Designing a minibinder against a Bacillales cupin

The binder covers a surface of strands and loops on its target, a cupin domain-containing protein from Bacillales. The patch combines nonpolar side chains and a tyrosine with many acidic residues and a few arginines. The 76-residue binder meets it mainly through its first and third helices.

Target sequence: MMTDRDTLDVTYPFQGVERRVLAYNDKLMLVEHLLAEGSNFPAHSHYHEQIFYILEGRVKVLCEDTEYEVKAGGSFVIPGGREHSVHAMEDTVSLDIFTPAREEYMP

Starting binder: NPEREARSRRFRAKLYQRLQRLLAKAGPDSELAREAQALIDEARAVGFVTEDEDTPENRAILLRSLAVLGRWVAQQ

Predicted starting complex, target first:
């Protein structure tokens, strides 16, 4: 369990993208992503259910061939197994919640 | 759009703070610490965290900052 943002595990999985694990246990994980304008989170899928919430900025989400625009204050639910990608339309800060916790992100 | 410009400035401020933390953690003789210091100096000179305008200079500094941070993490 993690409680201090400044001691958190940080990675840079894609160009223009920072991932910071904020808190987790076996059942839940909270992650912060920074996405520079124009950056992409490539198409992928995972069995984990995901909610993301846009704190600042704006993204275009492609989920199984449908595009969605999500701006600050907005949220989006990605059911487990659904292929999705994200394009940052401007500098974006998102919070992502996963259940169960994503094992590959654990520090 | 003034709101978009302000959001971009806050994003740049977050990266600037991350660079300062890298510099504090990296030894003074590391190549990446020298690159981080150079970016911090450049950012200060052009108003990277104080000006709302997202100029090409500010954008270049932002992208270079993410690259330096990523390389530092990869070396740990």
């Amino acid at each position: 369990m993690m409680t201090d943002r400044d001691t958190l595990d940080v990675t840079y999985p894609f160009q223009g993208v920072e991932r910071r694990v904020l808190a987790y246990n076996d059942k839940l994980m909270l992650v912060e992503h920074l996405l520079a304008e124009g950056s992409n989170f490539p198409a992928h899928s995972h069995y984990h259910e995901q909610i993301f919430y846009i704190l600042e900025g704006r993204v275009k989400v492609l989920c199984e061939d449908t595009e969605y625009e999500v701006k600050a204050g907005g949220s989006f639910v990605i059911p487990g197994g659904r292929e999705h990608s994200v394009h940052a339309m401007e500098d974006t800060v998102s919070l992502d919640i996963f259940t169960p916790a994503r094992e590959e992100y654990m520090p | 759009n003034p709101e978009r410009e302000a959001r971009s400035r806050r994003f740049r401020a977050k990266l600037y703070q991350r660079l300062q933390r890298l510099l504090a953690k990296a030894g003074p003789d590391s190549e990446l610490a020298r690159e981080a210091q150079a970016l911090i100096d450049e950012a200060r000179a052009v108003g990277f965290v104080t000006e709302d305008e997202d100029t090409p200079e500010n954008r270049a500094i932002l992208l270079r900052s993410l690259a330096v941070l990523g390389r530092w993490v990869a070396q740990q």

Nothing here has been measured: the structures and all effects on binding are a model's predictions. Each candidate edits the parent, meaning the best binder so far, and is compared with it. Target residues are always marked as such, and all others belong to the binder.

Q: G70, in helix 3, lies just within reach of target Y12. What does G70→V do?

A: Predicted binding is much weaker, and the model cannot place the binder reliably. Valine may need room that is unavailable so close to the tyrosine. The starting design remains the parent.

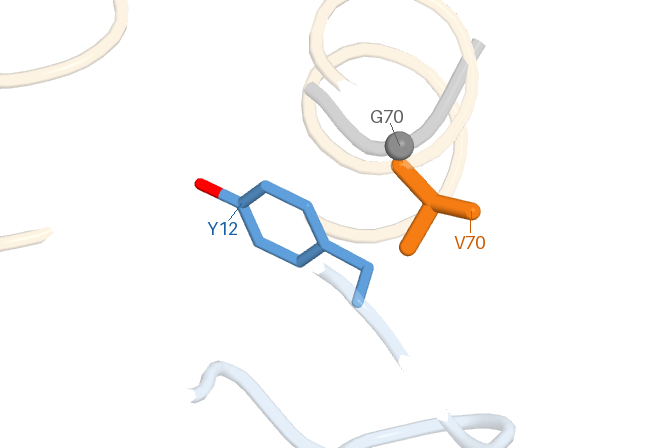
G70→V near target Y12, overlaid on the parent's pose, with the old side chain gray, the new one orange and target residues blue. Each close-up shows one of several predicted models, with close polar atoms joined by dashes; some don't hold up in repeat predictions, and the text doesn't count them.

Q: F11, in helix 1, rests against target L34, L35, A36, D91, T92 and V93, while L66, in helix 3, lies against target Y12 and G16. How does F11→L + L66→R fare?

A: The pair is predicted to destabilize the complex greatly, leaving no dependable binding geometry, and is dropped. Leucine may fill less of the ring's space, and arginine puts a charge into a nonpolar contact. Either or both could be responsible.

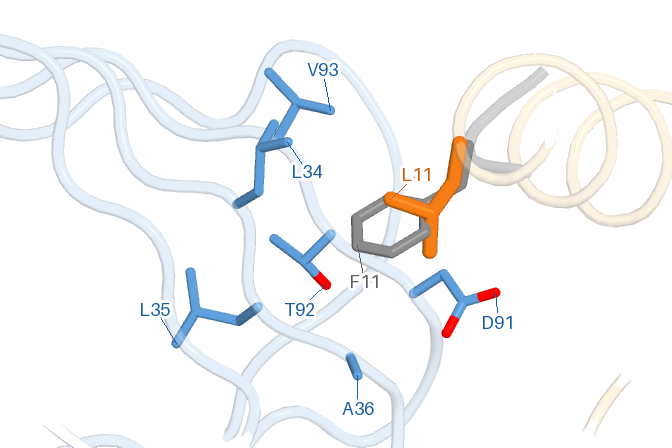
F11→L on the parent's pose, with target L34, L35, A36, D91, T92 and V93.

Q: R18, in helix 1, lies along target E18 and forms salt bridges with it and target E32, close to the like charges of target R5 and R20. What follows from R18→T?

A: Predicted binding is sharply reduced, and the edit is discarded. No trustworthy arrangement emerges to inspect. This parent may depend on the salt bridges, or threonine, which branches close to the backbone, may suit this spot in the helix poorly.

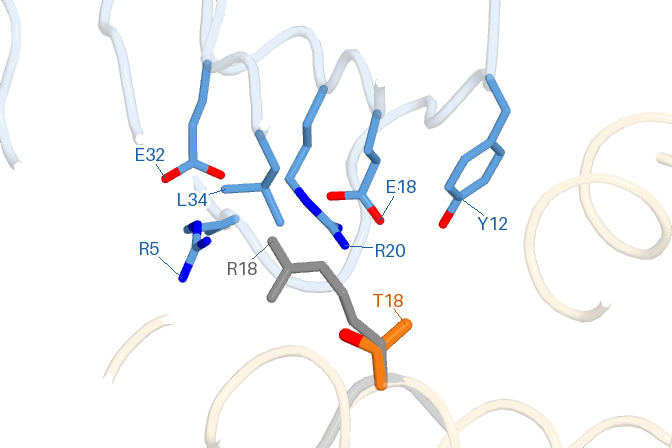
R18→T on the parent's pose, with target R5, Y12, E18, R20, E32 and L34.

Q: R7, in helix 1, leans on target E56 and pairs with target E90, and L66 covers target Y12 and G16. What happens with R7→K + L66→Q?

A: This candidate has far weaker predicted binding and no reliable placement, so the parent stays. Lysine preserves the charge at position 7, which makes polar glutamine in a nonpolar contact the likelier cause, though the edits are not separated.

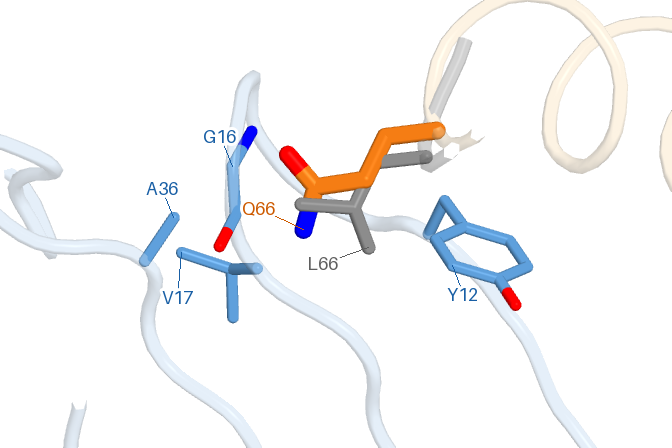
L66→Q with target Y12, G16, V17 and A36.

Q: K25, in helix 1, grazes target D6. What is the effect of K25→R?

A: Predicted binding is essentially unchanged, and lysine stays. The arginine finds no lasting partner on the target, suggesting that the choice between these positive side chains matters little here.

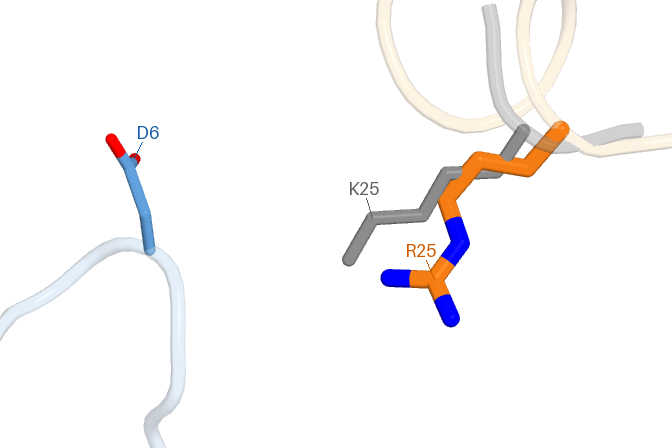
K25→R with target D6.

Q: In helix 1, S8 hydrogen-bonds to target D91 and R21 brushes target D6. How does S8→T + R21→K compare with the parent?

A: The two are about level in predicted binding, so neither edit is kept. T8 retains the hydrogen bond, K21 sits near the like charge of target R20, and binder D54 is no longer close to target D91. Both edits conserve the side chain's chemistry, which probably explains the tie.

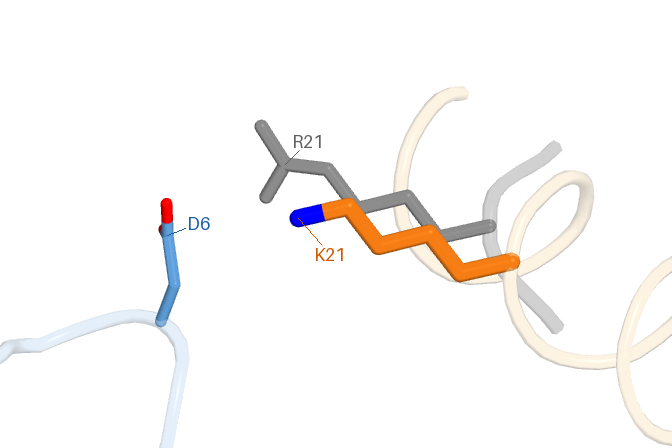
R21→K with target D6.

Q: L15, in helix 1, makes only glancing contact with target L34. What does L15→I do?

A: Predicted binding is much stronger, and this candidate becomes the parent. I15 lightly touches target E18 and L34, while binder R18 loses its salt bridge to target E32. These contacts do not explain so large a gain, though isoleucine's shape may seat the helix better.

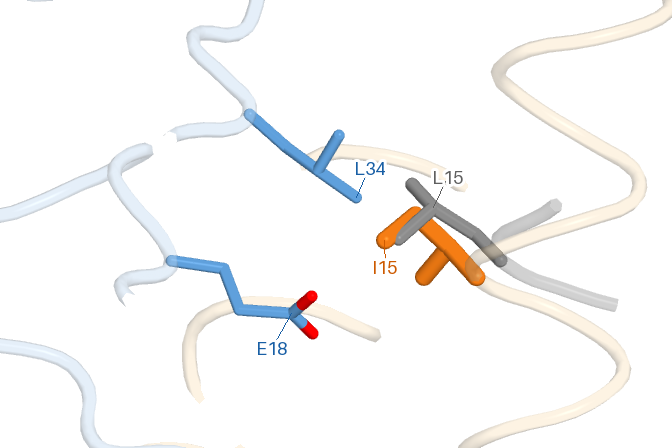
L15→I with target E18 and L34.

Q: N58, in helix 3, has no persistent contact with the target. What comes of N58→K?

A: The edit is predicted to stabilize the complex and joins I15 in the parent. K58 has no persistent contact either, so no direct interaction accounts for the gain. Longer-range attraction to the acidic surface is one possibility.

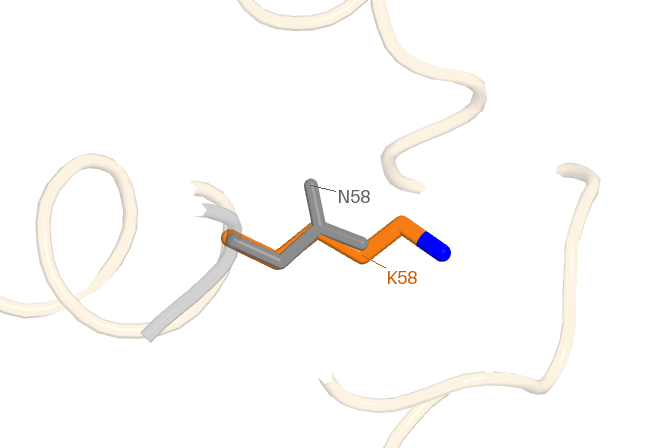
N58→K, with no target residue near enough to draw.

Q: S8 hydrogen-bonds to target D91, and L66 lies against target Y12 and G16. How does S8→R + L66→M fare?

A: Predicted binding stays about the same, and the parent is retained. R8 trades the hydrogen bond for a salt bridge with target E37, and M66 adds target V17 to leucine's contacts. Elsewhere, R4 loses a hydrogen bond to the backbone of target M89, F11 loses touch with target T92, and D54 is no longer near the like charge of target E37. Gains and losses may cancel.

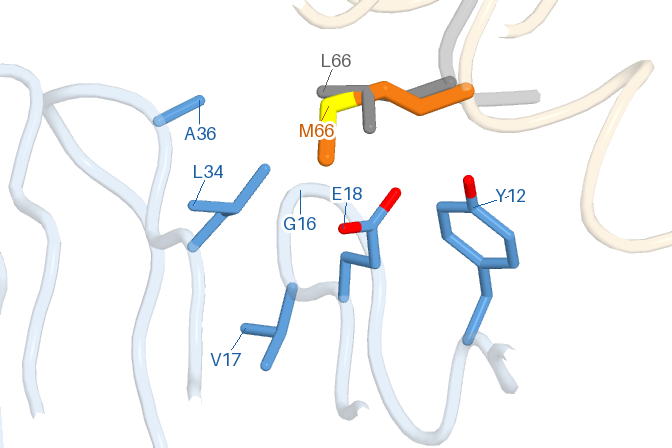
L66→M with target Y12, G16, V17, E18, L34 and A36.

Q: In this parent, F11 nestles against target L34, L35, A36, D91 and T92. What happens with F11→S?

A: Predicted binding is greatly reduced, the binder's position becomes uncertain, and phenylalanine stays. A small polar serine probably cannot replace the broad surface that the ring buries.

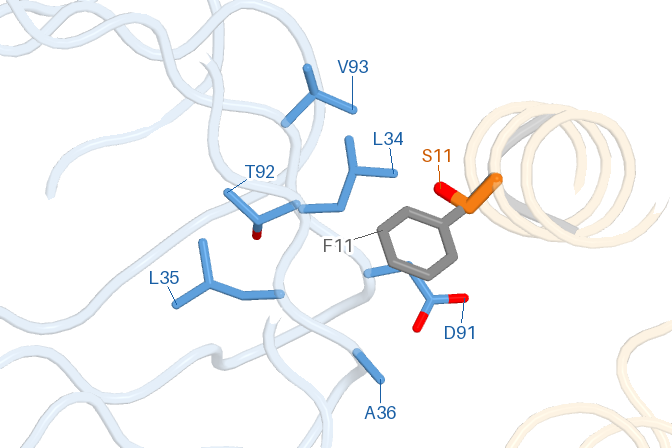
F11→S on the parent's pose, with target L34, L35, A36, D91, T92 and V93.

Q: I15 lightly touches target E18 and L34. What is the effect of I15→M?

A: Methionine is predicted to destabilize the complex and is not kept. It makes the same faint contacts, so they offer no explanation. Since isoleucine outperforms both leucine and methionine, branching near the backbone may matter more here than nonpolar character alone.

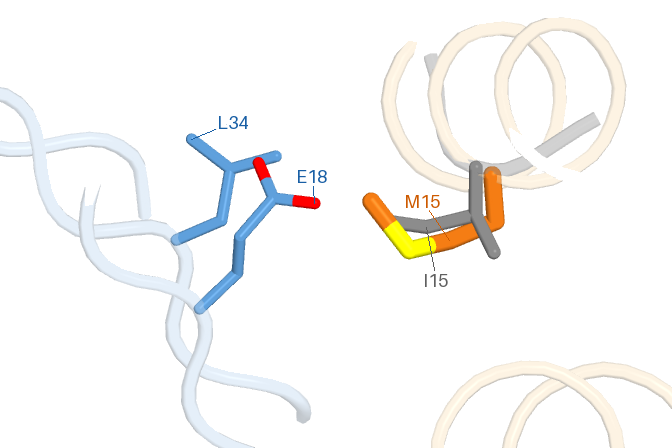
I15→M with target E18 and L34.

Q: R4, in helix 1, pairs with target E37, hydrogen-bonds to the backbone of target M89 and rests on target E90, near target R58. R18 pairs with target E18, near target R20. What does R4→S + R18→S do?

A: Predicted binding is far weaker, with no credible docking, and both edits are dropped. Removing two arginines that grip separate acidic sites may be more than this parent can bear, but their shares of the loss are unknown.

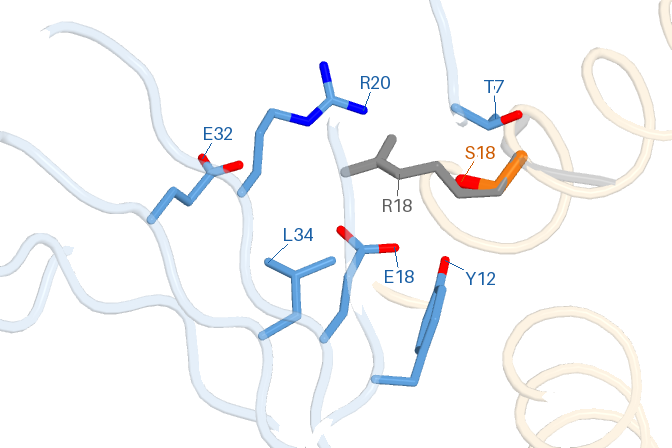
R18→S on the parent's pose, with target T7, Y12, E18, R20, E32 and L34.

Q: R21 now lies against target T7. What follows from R21→H?

A: There is no appreciable change in predicted binding, and arginine stays. H21 keeps the contact with target T7 and adds a hydrogen bond to it. At the rim of an interface, such a bond may do little more than replace one with water.

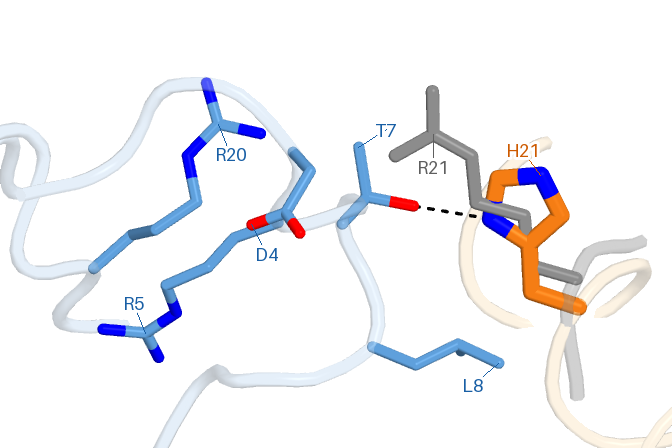
R21→H with target D4, R5, T7, L8 and R20.

Q: R18 lies along target E18 and pairs with it, and in this parent K25 forms a salt bridge with target D6. How does R18→Q + K25→L fare?

A: The edits are predicted to destabilize the complex severely and are discarded. The model finds no convincing bound arrangement. Losing two salt bridges from helix 1 is a plausible cause, though neither edit is tested alone.

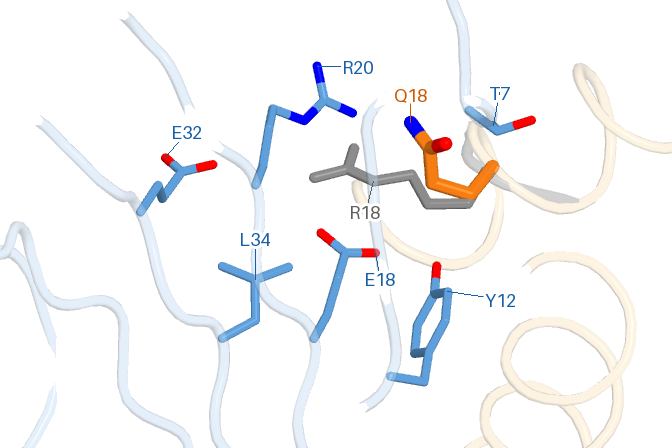
R18→Q on the parent's pose, with target T7, Y12, E18, R20, E32 and L34.

Q: R10, in helix 1, forms a salt bridge with target E56, as R18 does with target E18. What happens with R10→K + R18→W?

A: Predicted binding is much reduced, no reliable complex emerges, and the parent stays. Lysine could still pair with an acid, so suspicion falls on the bulky, uncharged tryptophan, but this candidate cannot settle the matter.

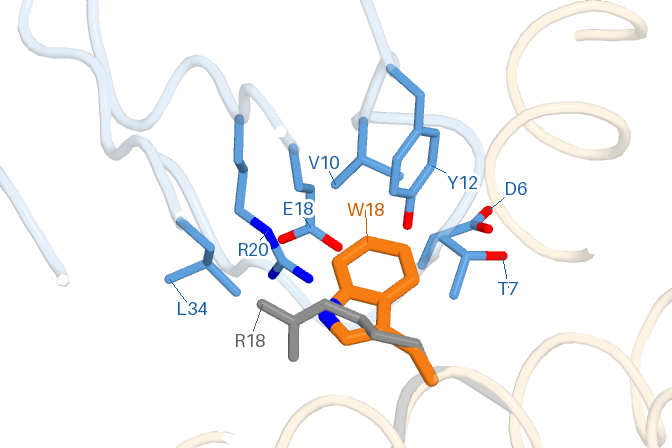
R18→W on the parent's pose, with target D6, T7, V10, Y12, E18, R20 and L34.

Q: L63, in helix 3, just reaches target A36. What does L63→M do?

A: It leaves predicted binding about unchanged, and the parent stands. M63 skims target Q15, G16 and A36, while V73 gains contact with target V10 and R18 comes near the like charge of target R5. These changes may be too small to matter, or may offset each other.

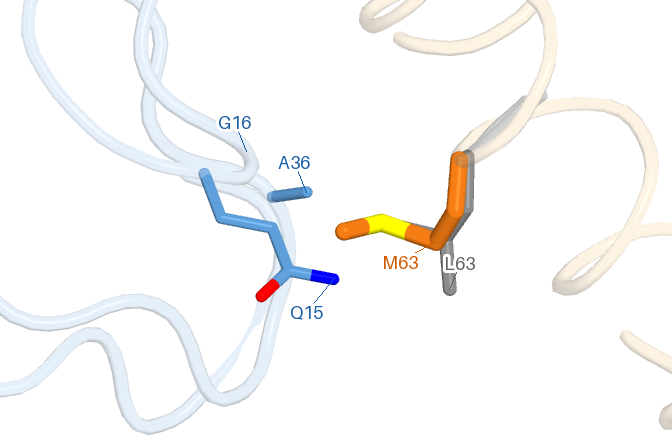
L63→M with target Q15, G16 and A36.

Q: L63 grazes target A36, and L66, a helical turn away, covers target Y12 and G16. How does L63→M + L66→F compare with the parent?

A: Predicted binding is improved, and both edits enter the parent. M63 again skims target Q15, G16 and A36, while F66 spreads across target Y12, G16, V17 and A36. Because L63→M alone is neutral, the gain probably comes from the ring's broader packing, perhaps with help from the methionine.

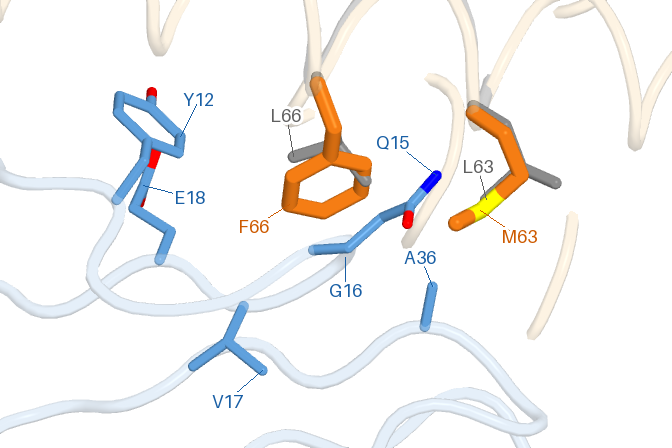
L63→M + L66→F with target Y12, Q15, G16, V17, E18 and A36.

Q: N1, in the loop that begins the chain, has no regular target partner. R18 lies along target E18 and pairs with it, near target R20. What comes of N1→S + R18→S?

A: Predicted binding is roughly unchanged, and the edits are not kept. S1 has no regular partner either, while S18 hydrogen-bonds to target E18 and puts no positive charge beside target R20. Arginine is thus dispensable at position 18 in this setting. The loss with R4→S + R18→S may reflect the removal of R4, or a parent that lacked the packing of F66.

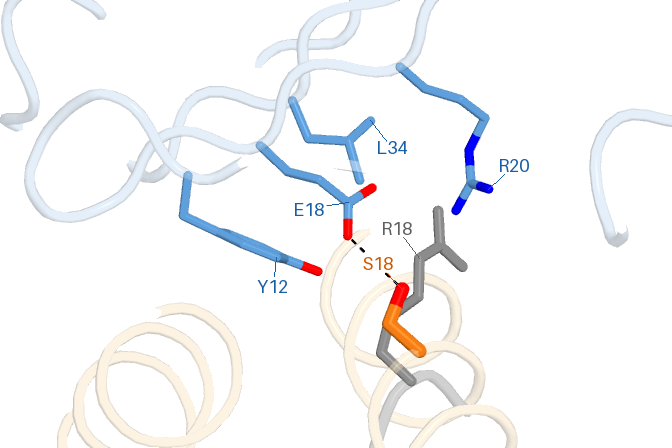
R18→S with target Y12, E18, R20 and L34.

The best design in the series carries L15→I + N58→K + L63→M + L66→F. Its predicted binding is much stronger than the starting design's, and its interface is modelled with confidence.

Final binder: NPEREARSRRFRAKIYQRLQRLLAKAGPDSELAREAQALIDEARAVGFVTEDEDTPEKRAILMRSFAVLGRWVAQQ

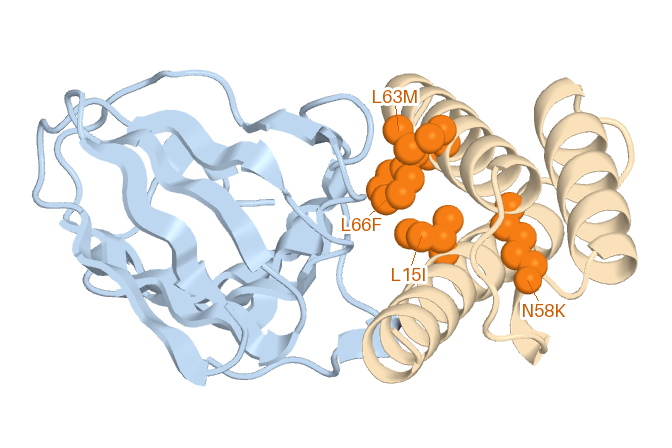
The whole final complex, with the target pale blue, the binder pale orange and the side chains that differ from the start as orange spheres.

Against this target, the predictions favor two aromatic anchors on the binder: F11 against target L34, L35, A36, D91 and T92, and F66 across target Y12, G16, V17 and A36. Nonpolar L69 and V73 add packing around target Y12. Isoleucine at position 15 and lysine at 58 are also favored, despite little or no direct contact.

Around that core, the favored design meets the target's acids with arginines: R4 with target E37, R7 with target E90, R10 with target E56, R18 with target E18 and R59 with target D91. Binder positions 8, 21 and 25 tolerate the polar alternatives tried, and position 18 can accept a hydrogen-bonding serine in the best design.

The predictions argue against shrinking F11, replacing G70 with valine, or putting methionine at position 15 or threonine at 18. Less certainly, because the evidence comes from paired edits, they also disfavor a polar or charged residue at 66, tryptophan at 18, and removing two salt-bridging side chains from helix 1 at once.